Amino acid replacements in a minibinder against a PucR helix-turn-helix domain protein

The target is a PucR C-terminal helix-turn-helix domain-containing protein from Pseudonocardia.

Target sequence, possibly one domain of the protein: MLLALLGHERLGGFADAVLGPCDADPRGPELLRAVAAFVEHNGHWEATATALGVHRHTVRNRITAAEQVSGRRLSAAQDRHELWLALQARDLGRAGTDGVSPGGNGADRL

Starting minibinder, the first reference: SMFKRYGPLLAYIYEFYRRNPDLYREAYDEFRRVIRRRREAGDDDLDDDEIFFEFLKVLIHSIKRAL

Predicted complex (target, then binder):
């Protein structure tokens, strides 16, 4: 229990450090969903478009925007891996679906 | 190295599976199947970093299924 709560707080900090540029953009959540789908489908445009329910040109526009906002190239494996891992850290930090940990447990944290 | 950058995530994964050894065994078996399939499909680009990333993907997906 305690370690799981500490993990959520540390994961949030890690995710925020990596995803900060995207978070500052009004389109951030949409761009990050496109990045996640793109990495999950191994950079396949049509499969990503199907997964997101949009046309292929929309996926391309979102990926290009994500690259511009983040300063990363999704053709590079290291950039894909780091962005995907940060997104997973954020998801895991929000464990329990869309909930975040209630505030007030900081006194017991590392 | 990439291990320092991913420290918080790796710590979270370690603690989860320390508490859930049966899930670790299942995830490890799945990871082995995934790597076998990629090798059989002719994926010769599986260096250590890519194998480790694949392992992290399987581990994280297994955690998310259990939550």
């Amino acid at each position: 229990m305690l370690l799981a709560l500490l993990g959520h707080e540390r994961l949030g900090g890690f995710a925020d450090a990596v995803l900060g540029p995207c978070d500052a953009d009004p389109r951030g959540p949409e761009l990050l969903r496109a990045v996640a789908a793109f990495v999950e489908h191994n950079g396949h445009w049509e499969a990503t478009a199907t997964a997101l329910g949009v046309h292929r040109h929309t996926v391309r526009n979102r990926i290009t925007a994500a690259e511009q906002v983040s300063g990363r190239r999704l053709s590079a494996a290291q950039d894909r891996h780091e962005l995907w891992l940060a997104l997973q850290a954020r998801d895991l930090g929000r464990a329990g679906t869309d909930g975040v940990s209630p505030g007030g447990n900081g006194a017991d944290r590392l | 190295s990439m291990f320092k950058r991913y420290g918080p995530l790796l710590a979270y994964i370690y603690e989860f599976y320390r508490r859930n050894p049966d899930l670790y065994r299942e995830a490890y078996d799945e990871f082995r199947r995934v790597i076998r399939r990629r090798r059989e499909a002719g994926d010769d680009d599986l260096d250590d970093d890519e194998i480790f990333f694949e392992f992290l993907k399987v581990l994280i997906h297994s955690i998310k299924r259990a939550l």

All structures and outcomes described here are computed predictions, and none has been measured.

The first mutant carries P8→G and R65→K, and its binding to the target probably persists unchanged. In the binder's first helix, P8 rests against target R10 and F14, whereas glycine, with no side chain, only grazes that area. Binder E15 picks up a contact with target A4, which may compensate. Position 65 makes no lasting contact as arginine or lysine. The starting design remains the reference.

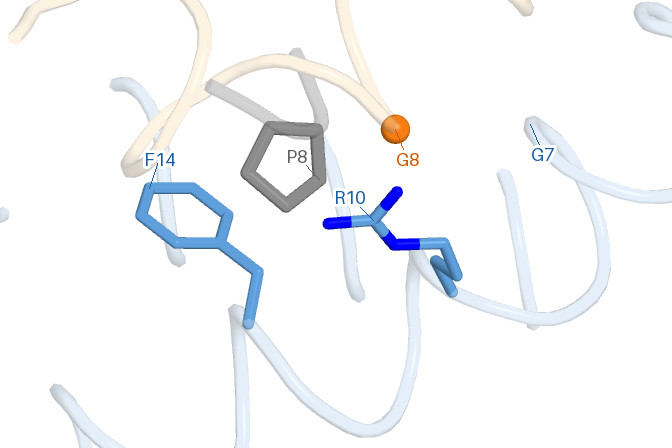
P8→G near target G7, R10 and F14, with the old side chain in gray, the new residue in orange and the target in blue. The close-ups each come from a single predicted structure, whose polar contacts are dashed; some don't hold up in repeat predictions, and the text doesn't count them.

With R5→H and L9→F, the interface is plausibly as stable as before. Binder R5, in the N-terminal loop, forms a salt bridge with target E82, while histidine merely brushes target F14. In the first helix, phenylalanine keeps leucine's contacts with target L11, L85 and A89 and extends to Q88 and L92. The wider packing may offset the lost charge pair, or neither may matter much. Neither replacement is kept.

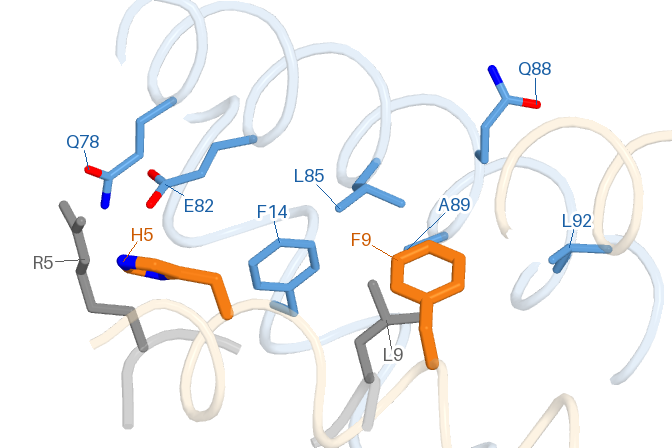
L9→F and R5→H among target F14, E82, L85, Q88, A89 and L92.

The modeled complex suggests that R19→K and K57→H leave binding unchanged. Binder R19 has only a glancing contact with target A4 to lose. In the third helix, histidine lies against target W84 as lysine does, so a ring brings no evident benefit. The pose shifts, with binder E15 meeting target A4 and binder L9 leaving target A89. The reference stays the same.

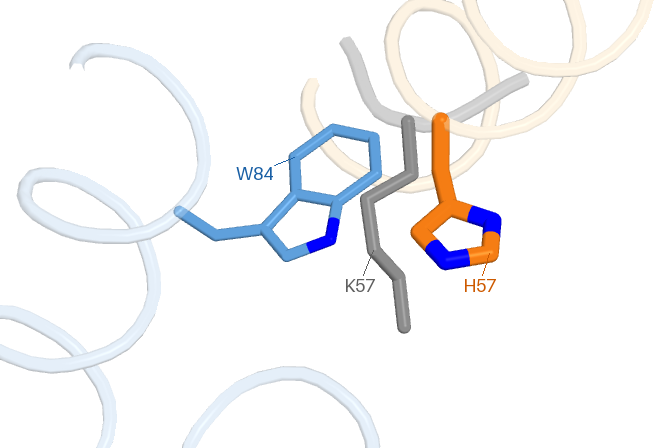
K57→H beside target W84.

For the mutant with K57→M and L67→M, binding probably improves. Methionine 57 still lies on target W84, offering the indole ring a flexible, nonpolar chain without lysine's charge. At the binder's C-terminus, L67 hardly reaches target L92 and A95, whereas methionine settles against A95. Either change could account for the gain. Both are carried forward in a new reference.

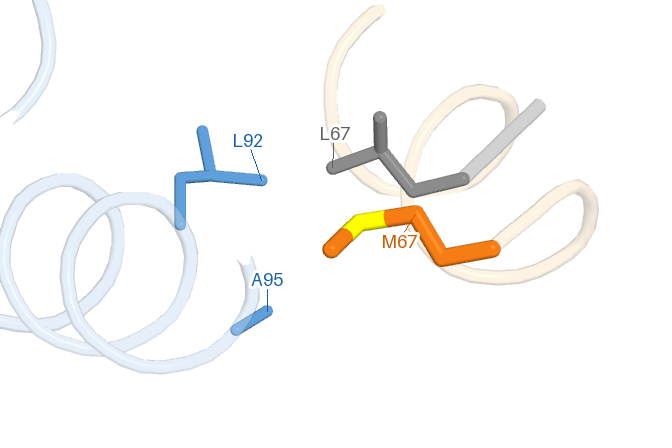
L67→M near target L92 and A95.

After G7→S, L9→F and H61→K, the interface is plausibly no more or less stable. Binder position 7 stays clear of the target. Phenylalanine 9 again spreads further than leucine, adding target F14, Q88 and A89, but binder Y6 loses target F14 and E82, as though the neighbors compete for space. Lysine 61 only skims target W84, where histidine packs, and binder R5 gains target Q78. Contacts are redistributed without net benefit, and the reference stands.

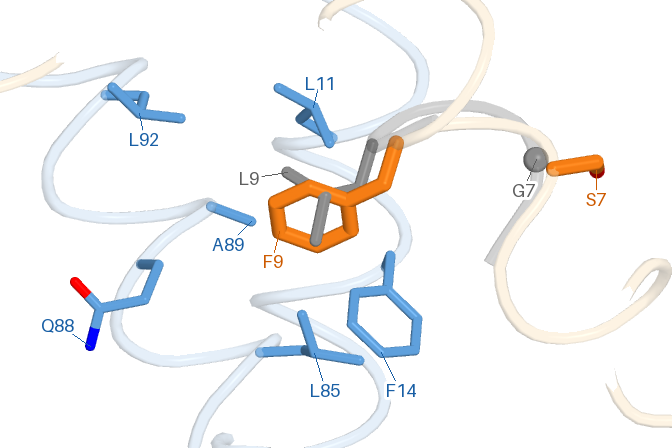
L9→F and G7→S with target L11, F14, L85, Q88, A89 and L92.

Modeling suggests that R5→Y, M57→W and K64→H greatly loosen binding. The mutant has no reliable placement, so only the old contacts can be read. In the reference, binder R5 lies against target E82, M57 covers target W84, and K64 forms a hydrogen bond to target Q88 and a salt bridge with D91. Histidine is shorter than lysine and mostly neutral, and tryptophan may be too bulky at 57, but the effects cannot be separated. The mutant is dropped.

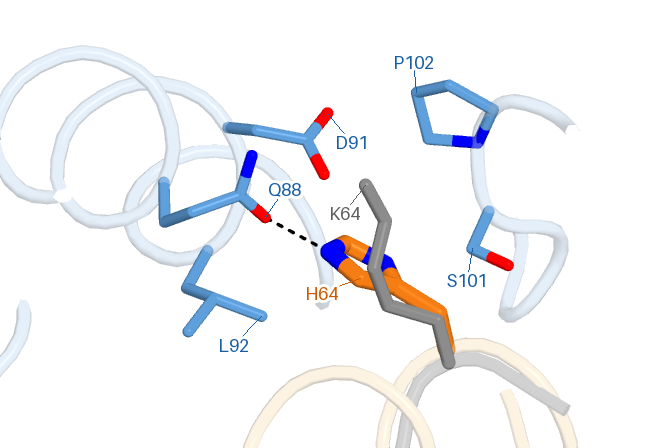
K64→H near target Q88, D91 and L92.

With P8→V, E15→R and E40→A in the binder, binding probably strengthens. Proline 8 packs against target R10, and valine reaches L11 as well, adding nonpolar contact beside the first helix. Binder positions 15 and 40 have no persistent target contact before or after, though the replacements make the binder more positive and could affect its fold. Valine offers the most visible explanation, but is not tested alone. This mutant becomes the reference.

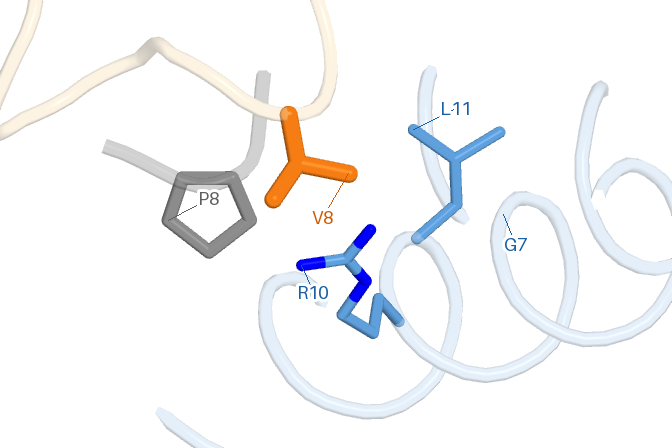
P8→V beside target G7, R10 and L11.

The interface after R5→K and Y12→V is plausibly less stable. The binder's Y12 spans target H8, L11 and L92 from the first helix, while the small valine scarcely reaches L11. Lysine 5 gains a salt bridge with target E82, which arginine only grazes in this reference. The likely lesson is that an exposed charge pair does not repay the loss of broad aromatic packing. Both replacements are discarded.

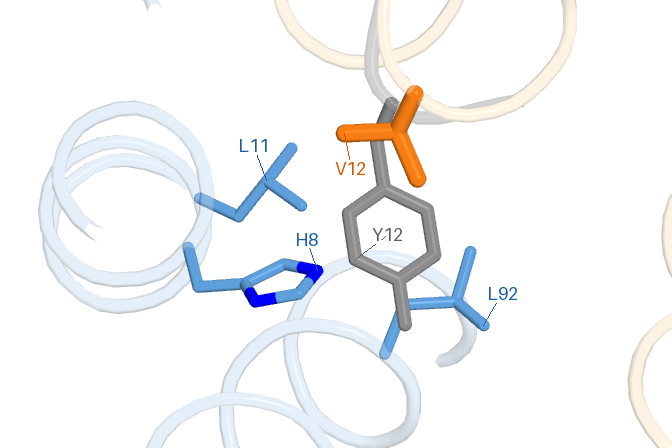
Y12→V with target H8, L11 and L92.

The modeled complex suggests that R18→L and M57→V loosen binding. Valine 57 still touches target W84, but binder H61 loses its contact with that ring. A short, β-branched side chain has less reach and suits a helix less well, so being nonpolar may not be enough here. Binder position 18 is off the interface in both forms, although an indirect effect is possible. The reference is retained.

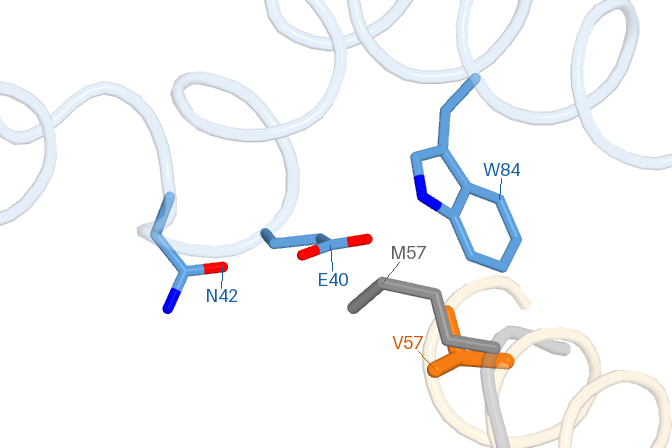
M57→V near target E40, N42 and W84.

For the mutant with Y14→F and M57→K, binding probably deteriorates. Binder position 14 makes no lasting target contact with either ring. Lysine, the original residue at 57, lies on target W84 and adds a hydrogen bond to N42, yet the design fares worse. This fits a preference for methionine against the tryptophan, though losing the hydroxyl at 14 may contribute. The reference keeps Y14 and M57.

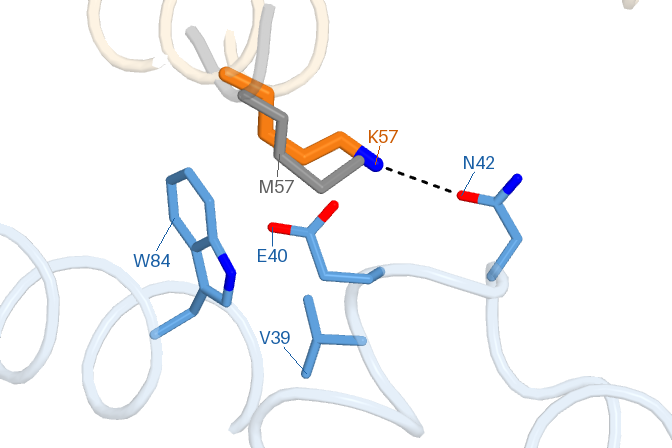
M57→K among target V39, E40, N42 and W84.

With F53→T, K64→Y and M67→F, the interface is plausibly far less stable, and no dependable pose emerges. In the reference, F53 of the third helix nestles among target V39, H81, W84 and L85, a space threonine is too small to fill. Tyrosine cannot reproduce the salt bridge from binder K64 to target D91, and phenylalanine is stiffer than the methionine lying on target L92 and A95. Any of these could be responsible, and none is kept.

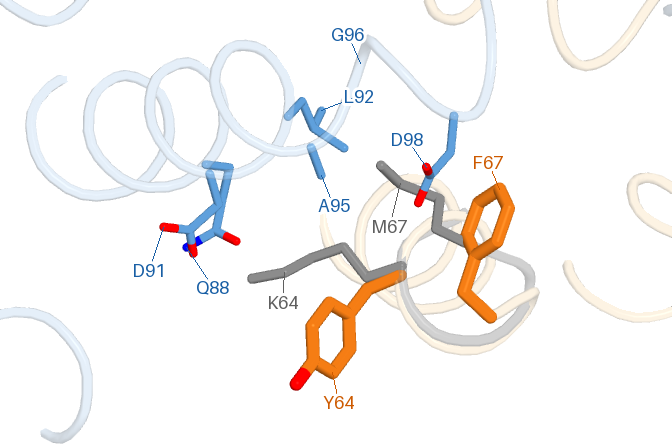
K64→Y and M67→F near target Q88, D91, L92 and A95, with the mutant laid onto the reference pose.

The model suggests that R19→M and R38→H loosen binding sharply. In this reference, binder R19 forms a salt bridge with D108 near the target's C-terminus, which neutral methionine cannot make. Binder R38, in the second helix, lightly touches target N42, and histidine loses that contact. Binder L9 gains target A89. These modest changes do not fully explain so large a drop. Both arginines stay.

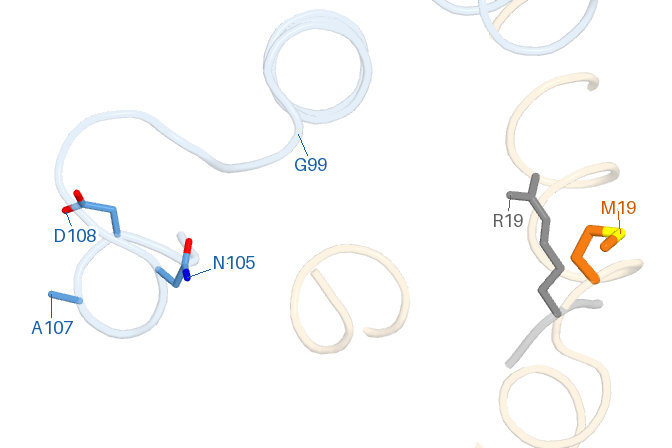
R19→M near target G99, N105, A107 and D108.

For the mutant with Y6→L, R18→S and D43→E, binding probably deteriorates greatly. From the N-terminal loop, binder Y6 reaches target F14, E82 and L85, while leucine retains only L85. Binder R5 moves against target F14, but binder Y12 loses target H8. The missing aromatic ring is a reasonable suspect, although positions 18 and 43, neither in steady contact with the target, could act through the binder's fold. The reference is unchanged.

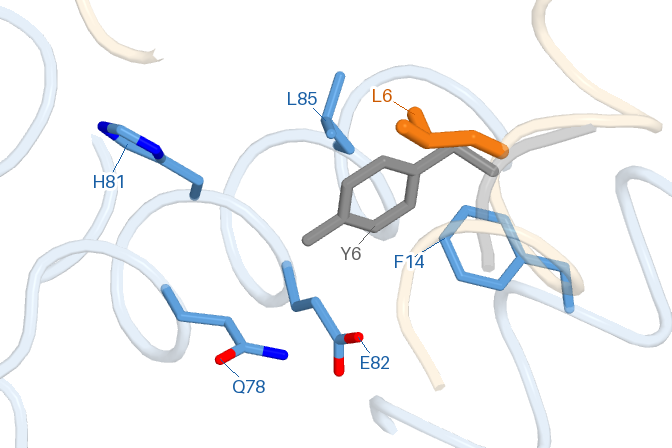
Y6→L among target F14, Q78, H81, E82 and L85.

After I63→A and K64→Y, the interface is plausibly much less stable, and the binder cannot be placed with confidence. Binder I63 only brushes target L92 in the reference, though it may support the binder's own packing. Replacing K64 again removes the charged amine that serves target Q88 and D91. Every mutant so far that lacks this lysine loses a reliable pose, which suggests an anchor, although each has other changes too. This one is set aside.

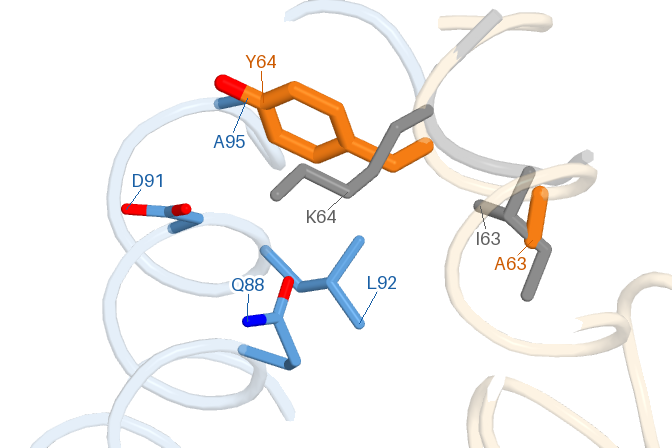
K64→Y and I63→A near target Q88, D91, L92 and A95, with the mutant superimposed on the reference pose.

The modeled complex suggests that G7→P and L23→K tighten binding greatly. Neither position holds a target contact before or after. Instead, binder M2 now packs against target H81, R5 against target Q78, and R38 against target N42. Proline at the start of the first helix may stiffen the backbone and orient the preceding loop, while lysine in the second helix may suit its surroundings better than leucine. Both explanations are inferences, and the pair goes forward as the new reference.

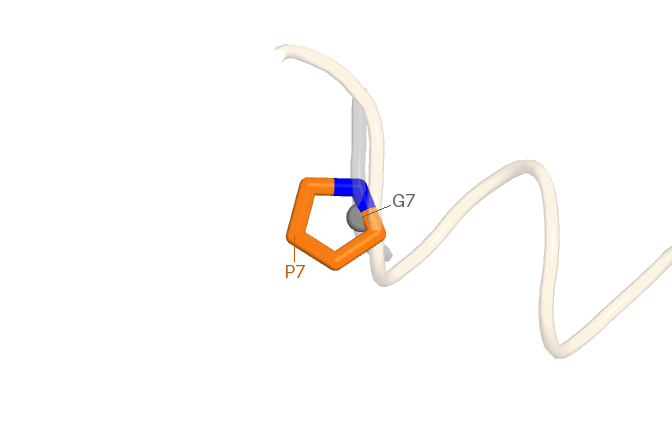
G7→P, with no target residue close enough to be drawn.

With D43→E and L56→M, binding probably weakens severely. In the third helix, L56 packs against target L85, which methionine hardly touches. The pose shifts, and although binder R5 gains a salt bridge with target E82, binder E54 loses its hydrogen bond to target N42 and M57 leaves target E40. Leucine's branched shape may help seat the helix. However, D43→E, which here just grazes target H44, also appears in an earlier large loss and may share the blame. Neither is adopted.

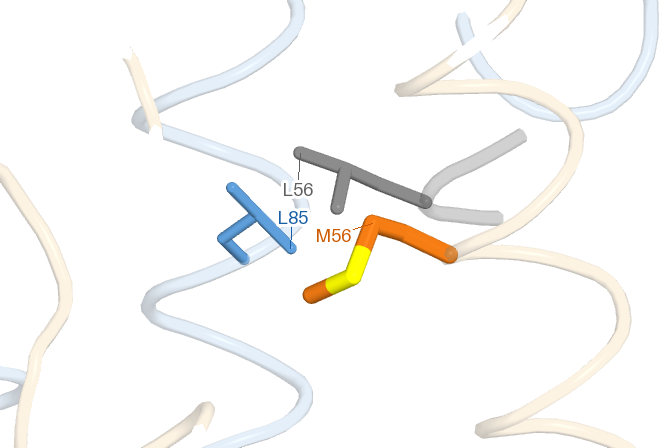
L56→M beside target L85.

The interface after L10→A and A11→E is plausibly as stable as the reference's. Binder position 10 has no lasting target contact either way, while the new glutamate at 11 forms a salt bridge with target R10. The pose shifts and binder E54 loses its hydrogen bond to target N42, so one polar interaction may simply be traded for another. The reference is kept.

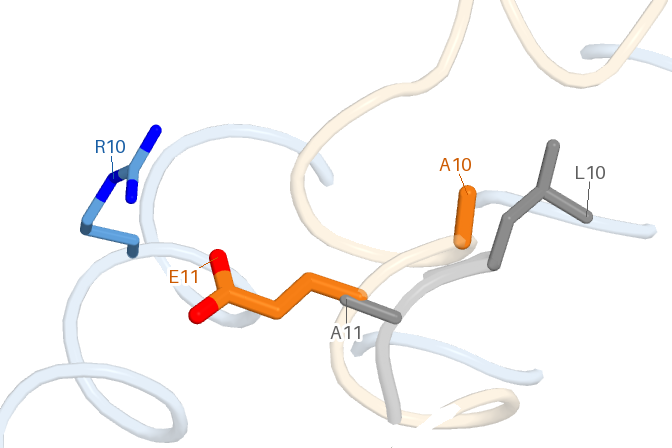
A11→E and L10→A near target R10.

The best design overall is the reference established by G7→P and L23→K, which also carries P8→V, E15→R, E40→A, K57→M and L67→M. It has a confidently modeled interface and is predicted to bind far better than the start.

Final sequence: SMFKRYPVLLAYIYRFYRRNPDKYREAYDEFRRVIRRRRAAGDDDLDDDEIFFEFLMVLIHSIKRAM

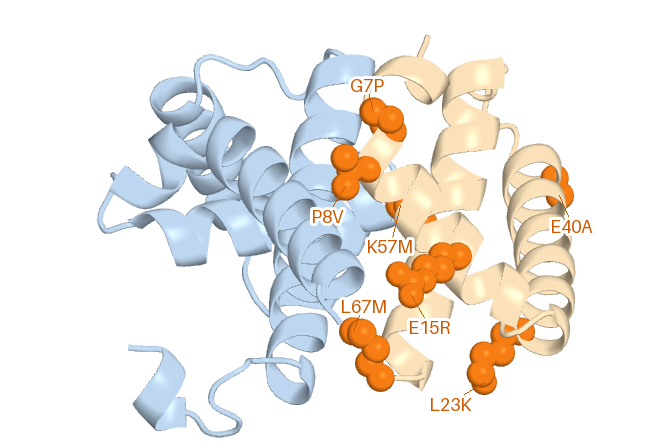
The whole final complex, with the target in pale blue, the binder in pale orange and side chains that differ from the start as orange spheres.

Against this target, the predictions favor broad, largely nonpolar packing from the binder's first and third helices and its N-terminal loop, though every inference rests on combined replacements. They favor aromatic rings at binder Y6, over target F14, E82 and L85, at Y12, over target H8, L11 and L92, and at F53, among target V39, H81, W84 and L85. Valine at binder 8 and leucine at 9 cover target L11, with phenylalanine tolerated at 9. Binder L56 fits target L85, methionine at 57 joins I60 and H61 on target W84, and methionine at 67 covers target L92 and A95.

Among polar contacts, the predictions most clearly favor binder K64 facing target Q88 and D91, while binder E50 pairs with target R80 and H81 in the final model. Away from the interface, they favor proline at 7 together with lysine at 23. They disfavor shrinking the aromatic side chains, replacing K64, and putting valine, lysine or tryptophan at 57, and they suggest caution with changes at binder R18, R19, R38, D43 and L56. An added salt bridge or hydrogen bond is not expected to make up for poorer packing.